Designing a minibinder for PhoU

The target is PhoU, an accessory protein of the phosphate-specific transport system, from a Chloroflexota bacterium. The site lies across several helices and mixes aromatic, aliphatic and charged side chains. All structures and binding effects described here are inferred by computation rather than observed.

Target sequence: MPNEQLDYQLAHLEAEIVLLGGLVETAIFKSVRALKNRDLDMSREVIAEDDRIDELETKIQNDCVEQIRRQAPLAVDLRRIVGMMFIANELERMGDYAEGISKVSINMGHEAPLKELEDIPKMADLAVSMMKRSIEAMTIDDRAESGRIAIEIENDDDEVDRLYEKVQKDIFALVEDDRERAVRGTYLMWAAHNIERVADRATNIAERAIFMSTGVIVGGNAEAQAAVSGEPSTVS

The starting binder, 76 residues long: MSKHRKELLEKLFKRQVEVAKETKSSLVEFIKLFLKGEEIIYDNEDLSDEEINEKMDELDDEIDEFLEEDEEEEEQ

Here is the predicted structure of the unmutated complex.
Amino acid sequence: MPNEQLDYQLAHLEAEIVLLGGLVETAIFKSVRALKNRDLDMSREVIAEDDRIDELETKIQNDCVEQIRRQAPLAVDLRRIVGMMFIANELERMGDYAEGISKVSINMGHEAPLKELEDIPKMADLAVSMMKRSIEAMTIDDRAESGRIAIEIENDDDEVDRLYEKVQKDIFALVEDDRERAVRGTYLMWAAHNIERVADRATNIAERAIFMSTGVIVGGNAEAQAAVSGEPSTVS
Amino acid sequence: MSKHRKELLEKLFKRQVEVAKETKSSLVEFIKLFLKGEEIIYDNEDLSDEEINEKMDELDDEIDEFLEEDEEEEEQ
């Protein structure tokens, strides 16, 4: 007979991961908006609200361990629980990066932005989109659909990398002339770097989503394409 | 993030301001050094507090060398 108690608990855990993703989405957008608008109160809110992210992640971890203890789940369900533990950890790390952006904002203080922020908000929009789709991949049963989402996320990660490189170039051009701009440039580089880390973590979540459904750990576009085609990965 | 790494981050913010006052040229290299410090704190998830401290001490040596080289470039 199917284990109805375990099925119910797995669905509840998945809902908690979606909730955690929503808290992280809010933290990332608030941190970048606060930085752009020099809203130090909003930056402090992000830092304070990180406790909620940490607490929910801890709750998810404990609940996952309890299900392993109580249910002795079979291989498919064990992969799902282990995958959710991994994903929760990745989301908590993203929360740390949003907190990092807000700490940068507070250290910049009330000073006008070094330049109008255009690329950093674009990076954040893309990274959060990647994160949300990587979480959605966790609940998709169709291997081909999961593989296509993983490929899309890898391609979007390349775009985040290009934007990050552009931010670096623009800041380096601005600070060559002015020592005071060097400190302000470093702050913006740290903010952009934390967003790039969010994008990187979203690719890890997408790869884990495929593992949850297939038992295969994949990376990069070549391996995601093999998963979509139904061919085994040649990675030893 | 651990309490120790949060404390190191605050020290890095302060250190950046101090070094910027002494930096005379090479502002791009200044930024790269402090990006490296940020990477040490955020990215080495598996390292102990002692191992992270060792990396941060190595960075301090790199910063000292940078400031010495910065003075030499000015003399040219």

Each candidate is compared with the parent sequence, the best design up to that point. Mutations are always in the binder. Every residue named below with a number under 50 is the binder's, and those from 50 upward are the target's. Mutations arrive in groups, so no outcome can be assigned to one alone.

The first candidate, p.Lys6Met, p.Thr23Ala, p.Glu38Leu and p.Glu45Leu, is predicted to bind worse. Salt bridges from binder Lys6 (helix 1) to Glu99, Glu38 (helix 2) to Arg197, and Glu45 (the following loop) to Arg93 and Arg201 all disappear. The binder docks differently, with Leu38 against Ala182 and Val183, perhaps because those charges had oriented it.

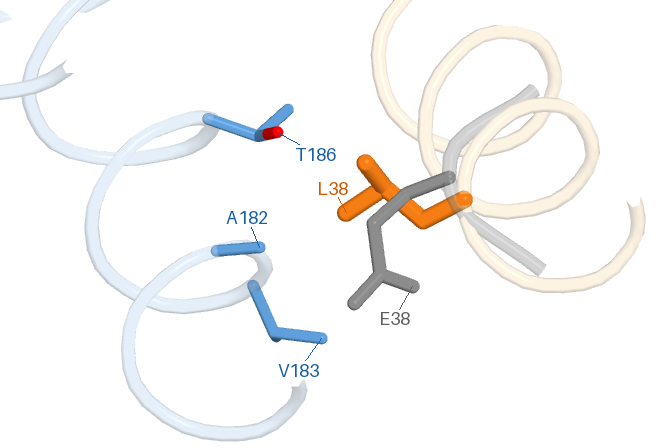
p.Glu38Leu near target Ala182, Val183 and Thr186, with the old binder overlaid on the new pose; old side chains are gray, new ones orange and target residues blue. Each close-up shows one of several predicted models, with close polar atoms joined by dashes; the text follows the consensus of the predictions, so the two can differ.

Combining p.Phe13Pro, p.Gln16Asn, p.Glu38Ile and p.Tyr42Phe is predicted to destabilize the complex greatly. In helix 1, Phe13 lies against target Lys103, Val104, Asn107, Tyr187 and Trp190; proline, which also strains helices, reaches only Asn107. Ile38 still touches Trp190 but cannot bond to His193 or Arg197.

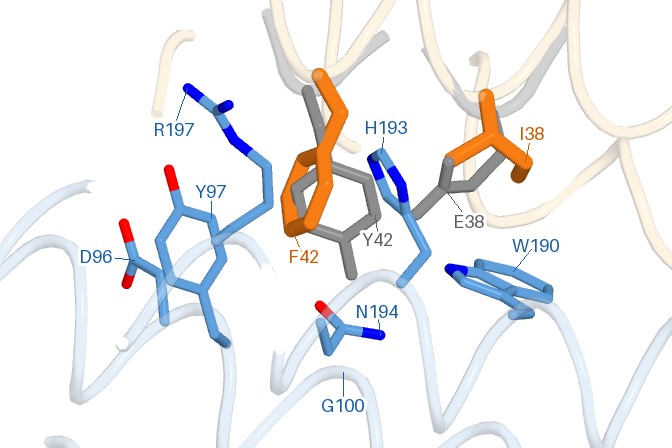
p.Tyr42Phe and p.Glu38Ile beside target Tyr97, Trp190, His193 and Arg197.

With p.Phe13Trp, p.Lys24Trp, p.Ile31Ser and p.Tyr42Gln, the binder is predicted to bind far worse. No reliable placement emerges. Serine may be too small and polar to replace helix 2's Ile31 against target Phe172 and Val175, and Trp13 may be too bulky.

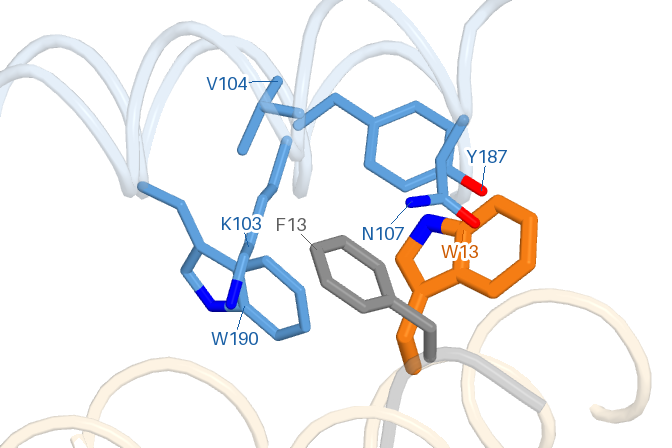
p.Phe13Trp overlaid on the parent pose near target Val104, Tyr187 and Trp190.

The set p.Phe13Ile, p.Ile31Val and p.Glu38Arg is predicted to destabilize the complex severely. Ile13 keeps only Asn107 and Trp190. Arg38 hydrogen-bonds to target His193 and Asn194, but its reversed charge forfeits the salt bridge to Arg197.

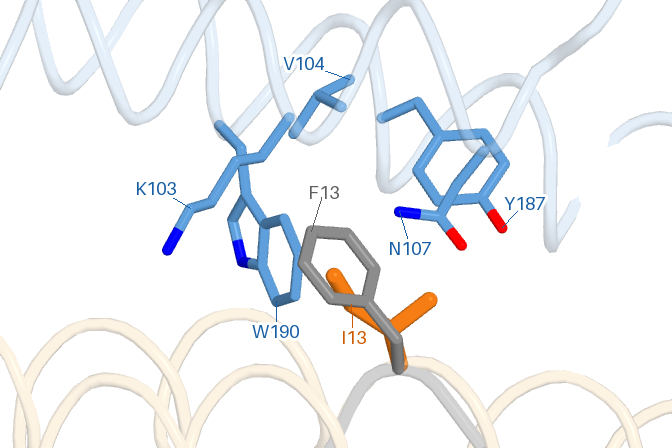
p.Phe13Ile among target Val104, Asn107, Tyr187 and Trp190.

A candidate with p.Phe13Leu, p.Lys24Pro and p.Leu27Phe is predicted to bind better, and becomes the parent sequence. Early in helix 2, Leu27 rests on target Asp178, Arg179 and Ala182, whereas Phe27 meets Phe172, Val175, Ala182 and Gly185, a nonpolar patch that plausibly suits a flat ring. Leu13 retains Val104, Asn107 and Trp190, while Pro24, in the loop between the helices, only grazes the target. The binder shifts, and Lys6 gains salt bridges to Asp50 and Asp54.

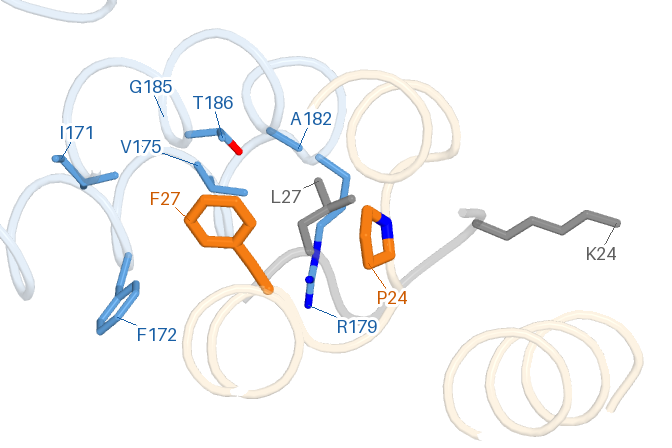
p.Leu27Phe and p.Lys24Pro near target Phe172, Val175, Arg179 and Ala182.

Introducing p.Leu13Trp, p.Phe27Val, p.Ile31Val and p.Glu38Gln is predicted to destabilize the complex greatly. The model cannot place this binder with confidence. Both side chains facing target Phe172 from positions 27 and 31 shrink, which could leave that patch underfilled.

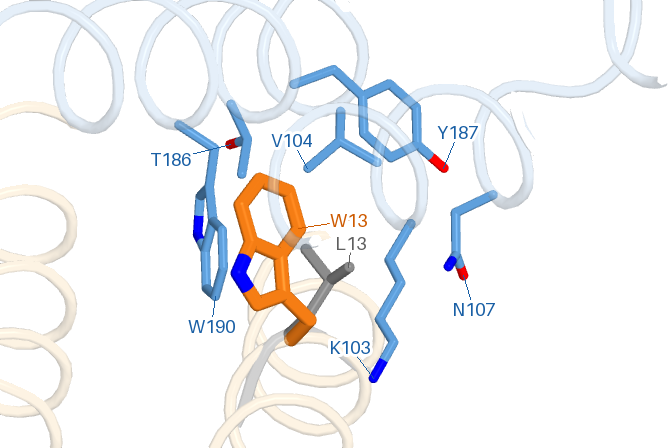
p.Leu13Trp superimposed on the parent pose beside target Val104, Asn107 and Trp190.

Next, p.Lys21Ala, p.Phe27Pro, p.Leu35Val and p.Glu45Asp give a candidate predicted to bind much worse. Pro27 touches only Val175 and Arg179, and Ala21 loses lysine's contact with Val183. Asp45 keeps both salt bridges, but Lys6 parts from Asp50 and Asp54. Poorer packing and fewer charge pairs may both matter.

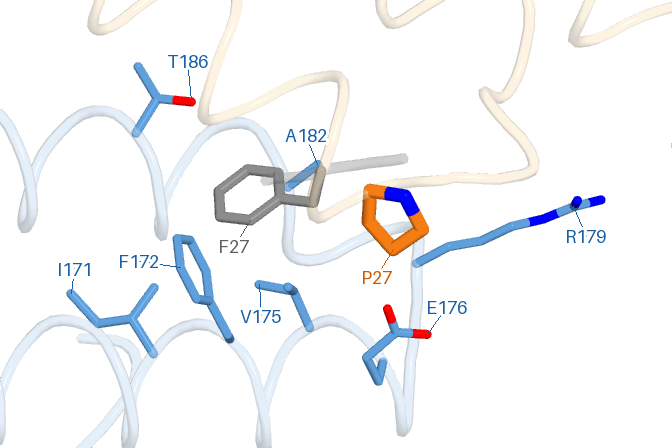
p.Phe27Pro beside target Phe172, Val175 and Arg179.

Together, p.Glu10Lys, p.Glu38Phe and p.Asp43Met are predicted to destabilize the complex severely. There is no dependable pose, but in the parent these acids pair with target Lys103, His193 and Arg197, respectively. Removing them probably spoils the charge match.

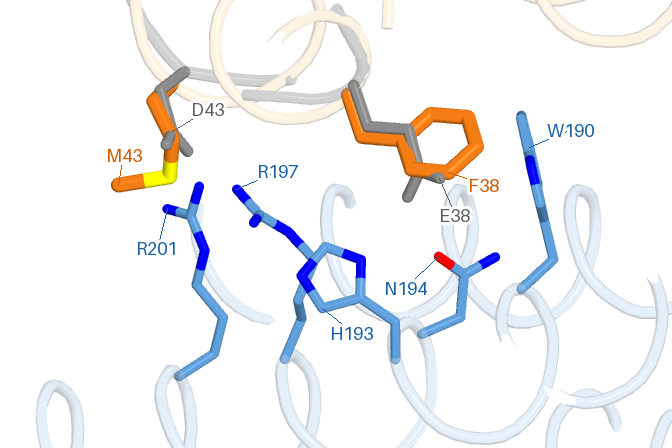
p.Glu38Phe and p.Asp43Met overlaid on the parent pose near target Trp190, His193 and Arg197.

The candidate carrying p.Thr23Val, p.Ser25Lys, p.Phe27Trp and p.Tyr42Phe is predicted to bind far worse. Its position is uncertain. Trp27 might overfill the patch around target Gly185, and Phe42 lacks the hydroxyl available to the parent for bonding with Asn194.

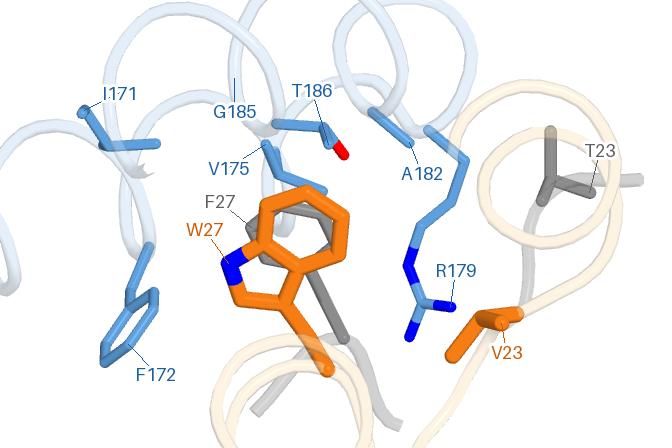
p.Phe27Trp and p.Thr23Val near target Phe172, Arg179 and Gly185.

For p.Lys6Arg, p.Gln16His and p.Tyr42Trp, a large destabilization is predicted. No trustworthy pose explains why. Each preserves some chemistry but changes shape, at positions that meet the target's acidic cluster, Thr186 and Trp190, and Tyr97, respectively.

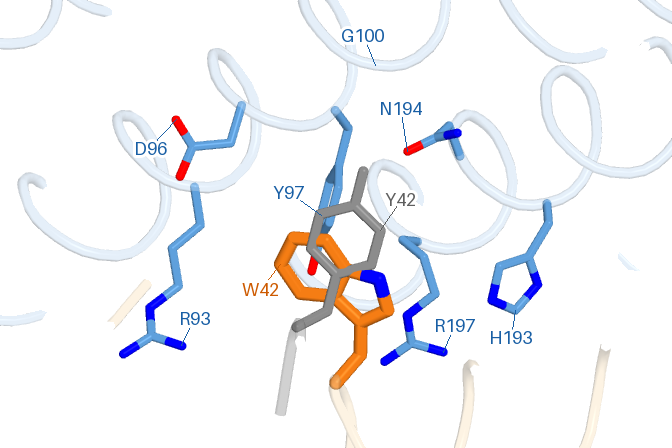
p.Tyr42Trp beside target Tyr97, Asn194 and Arg197.

With p.Leu13Val, p.Glu38Gln, p.Glu39Arg and p.Tyr42Met, the candidate is predicted to bind worse. Val13 reaches only Trp190, and Gln38 loses the hydrogen bond to His193. Met42 gains backbone hydrogen bonds to Arg93 and Arg201, but Arg39 brings positive charge toward this basic region, which may be unfavorable.

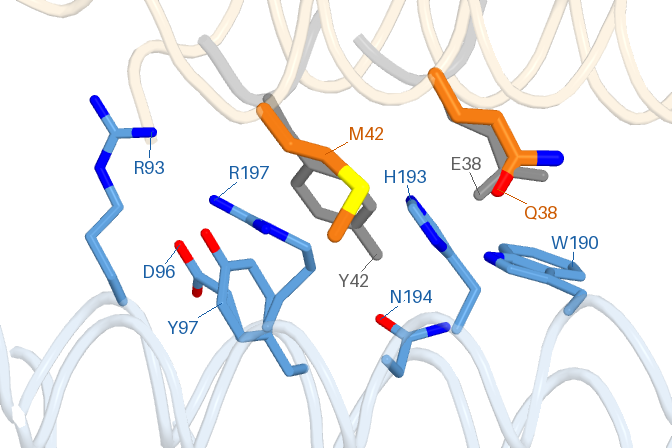
p.Tyr42Met and p.Glu38Gln among target Arg93, Tyr97, Trp190 and His193.

The helix 2 mutations p.Ile31Glu, p.Leu35Met and p.Glu38Lys are predicted to destabilize the complex greatly. The binder finds no convincing placement. In the parent's arrangement, Glu31 would press a charge against nonpolar Phe172 and Met189, and Lys38 would sit near like-charged Arg197.

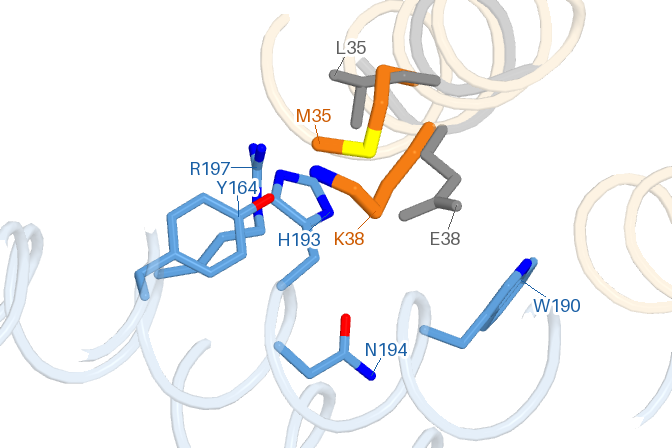
p.Glu38Lys and p.Leu35Met superimposed on the parent pose near target Trp190, His193 and Arg197.

A candidate with p.Leu13Phe, p.Ser26Thr and p.Ile31Met is predicted to bind much worse. Phe13 adds target Tyr187, Met31 keeps isoleucine's partners, and position 26 stays out of steady contact. Binder Glu10 and Val17 lose packing on Lys103 and Tyr187, but the contacts hardly explain so large a decline.

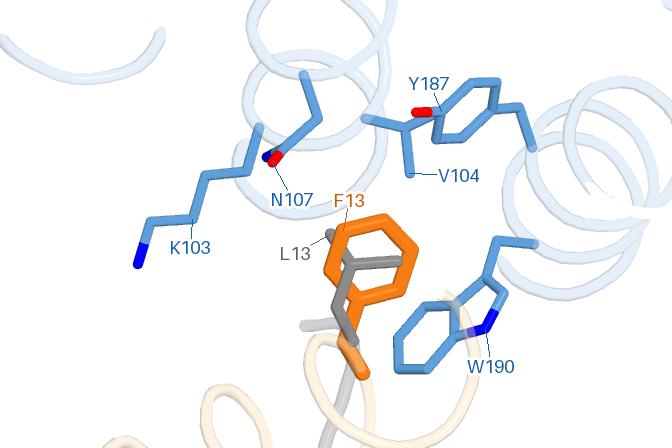
p.Leu13Phe against target Val104, Asn107, Tyr187 and Trp190.

Making p.Leu13Ala, p.Ala20Val and p.Glu45Tyr is predicted to destabilize the complex severely. Ala13 loses Val104 and Asn107, and Val20 loses Val183. Tyr45 still leans on target Arg93 but, being neutral, forms neither salt bridge, a likely cost.

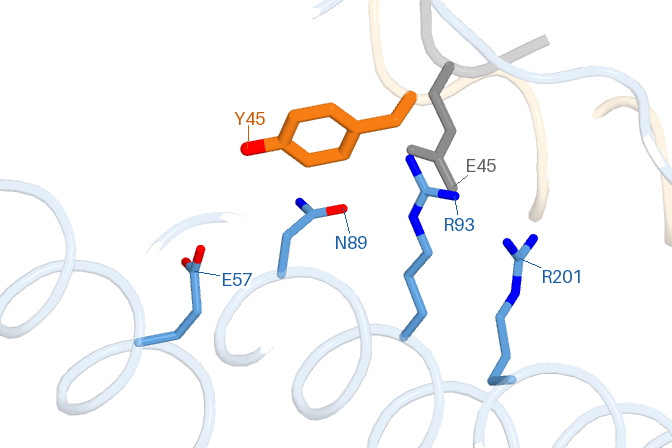
p.Glu45Tyr near target Asn89, Arg93 and Arg201.

The combination p.Leu13Phe, p.Pro24Lys and p.Tyr42Phe is predicted to bind far worse. Phe13 again reaches Tyr187, and the Lys24 backbone bonds to Arg179. These gains apparently fail to offset losses elsewhere: Phe42 gives up Asn194 and Arg197, and binder Thr23 leaves Arg179 and Glu180.

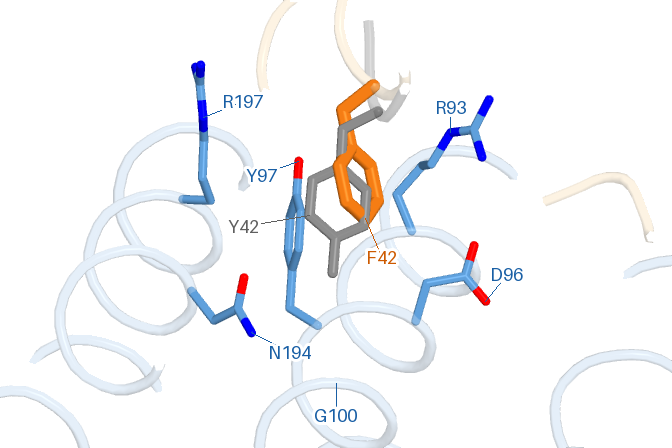
p.Tyr42Phe beside target Asp96, Tyr97, Asn194 and Arg197.

With p.Ser26Asn, p.Leu35Pro and p.Glu45Asp, the complex is predicted to be greatly destabilized. Pro35 loses leucine's contact with His193 and probably distorts helix 2. Asp45 pairs only with Arg93 here, although it reached both arginines earlier, so its shortness alone is an unlikely explanation.

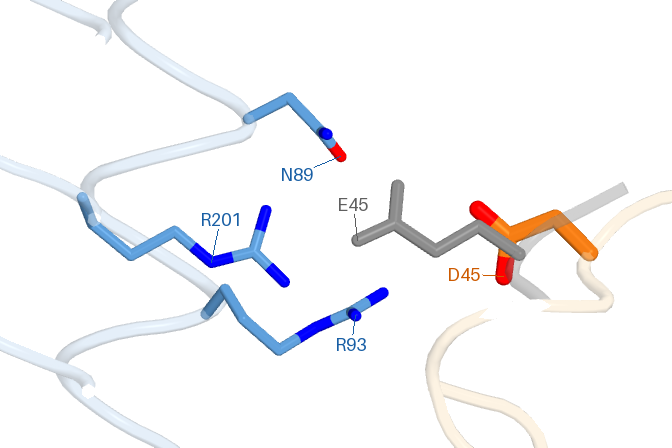
p.Glu45Asp near target Asn89, Arg93 and Arg201.

The candidate with p.Ser26Asn, p.Phe27Met and p.Tyr42His is predicted to bind much worse. Its docking is unresolved. Flexible methionine may fill the Phe172 patch less well than a rigid ring, and His42 alters the side chain facing Tyr97.

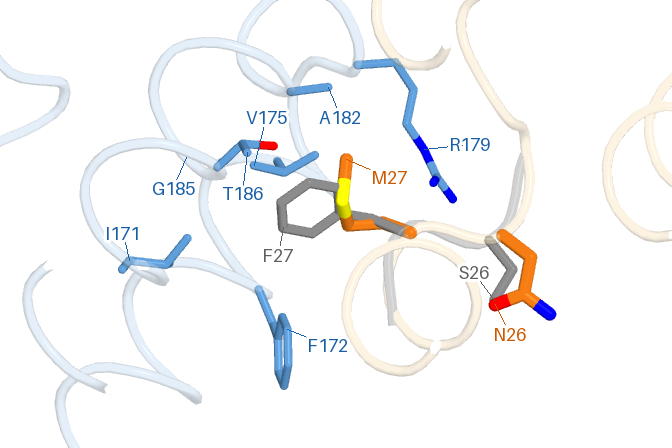
p.Phe27Met and p.Ser26Asn overlaid on the parent pose near target Phe172, Val175 and Ala182.

Combining p.Ser25Lys, p.Val28Glu, p.Glu39Asp and p.Tyr42Met is predicted to stabilize the complex, and this candidate becomes the parent sequence. Where Glu39 only brushes target Arg197, Asp39 forms a salt bridge with it and hydrogen-bonds to His193. Met42 lies against Arg93, Asp96 and Tyr97, its backbone bonding to Arg93 and Arg201. Lys25 rests on Arg179 and Glu28 stays on Phe172, while binder Glu10 loses its bridge to Lys103. Lys25 and Met42 also occur in poorer candidates, so their value probably depends on context.

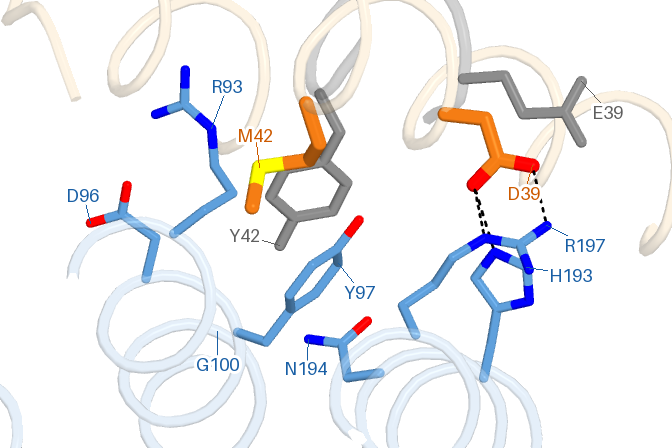
p.Tyr42Met and p.Glu39Asp among target Arg93, Tyr97, His193 and Arg197.

This is the best design overall. It carries p.Phe13Leu, p.Lys24Pro, p.Ser25Lys, p.Leu27Phe, p.Val28Glu, p.Glu39Asp and p.Tyr42Met, has a confidently modelled interface, and is predicted to bind far better than the start.

Final sequence: MSKHRKELLEKLLKRQVEVAKETPKSFEEFIKLFLKGEDIIMDNEDLSDEEINEKMDELDDEIDEFLEEDEEEEEQ

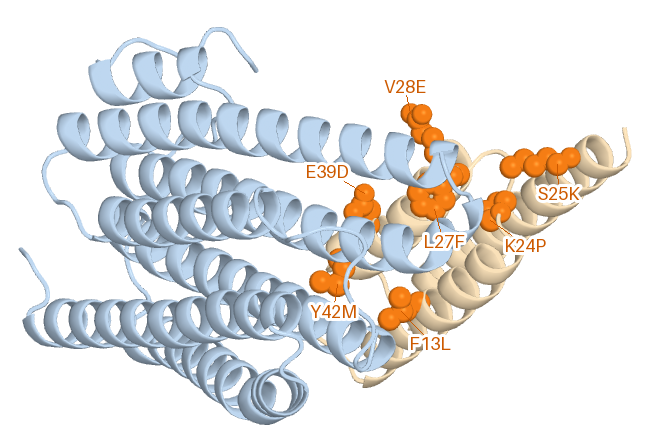
The final complex, with the target pale blue, the binder pale orange and side chains differing from the start as orange spheres.

For this target, the predictions favor closely fitted nonpolar packing alongside matched charges. Binder position 27 suits phenylalanine and position 31 isoleucine, together covering the target patch from Phe172 to Met189. Position 13 suits a medium-sized leucine against Val104 and Trp190, with Leu12, Gln16 and Leu35 also gathered around that tryptophan.

The predictions also favor acids at binder positions 38, 39, 43 and 45, facing target Trp190, His193, Asn194 and the arginines at 93, 197 and 201. Methionine fits at 42 in this setting, and Lys6 complements Asp50, Asp54 and Glu99. They disfavor candidates that neutralize or reverse those acids, put proline at helical positions 13, 27 or 35, make position 31 polar, or place much larger or smaller side chains at 13 and 27, though each such change is seen only alongside others.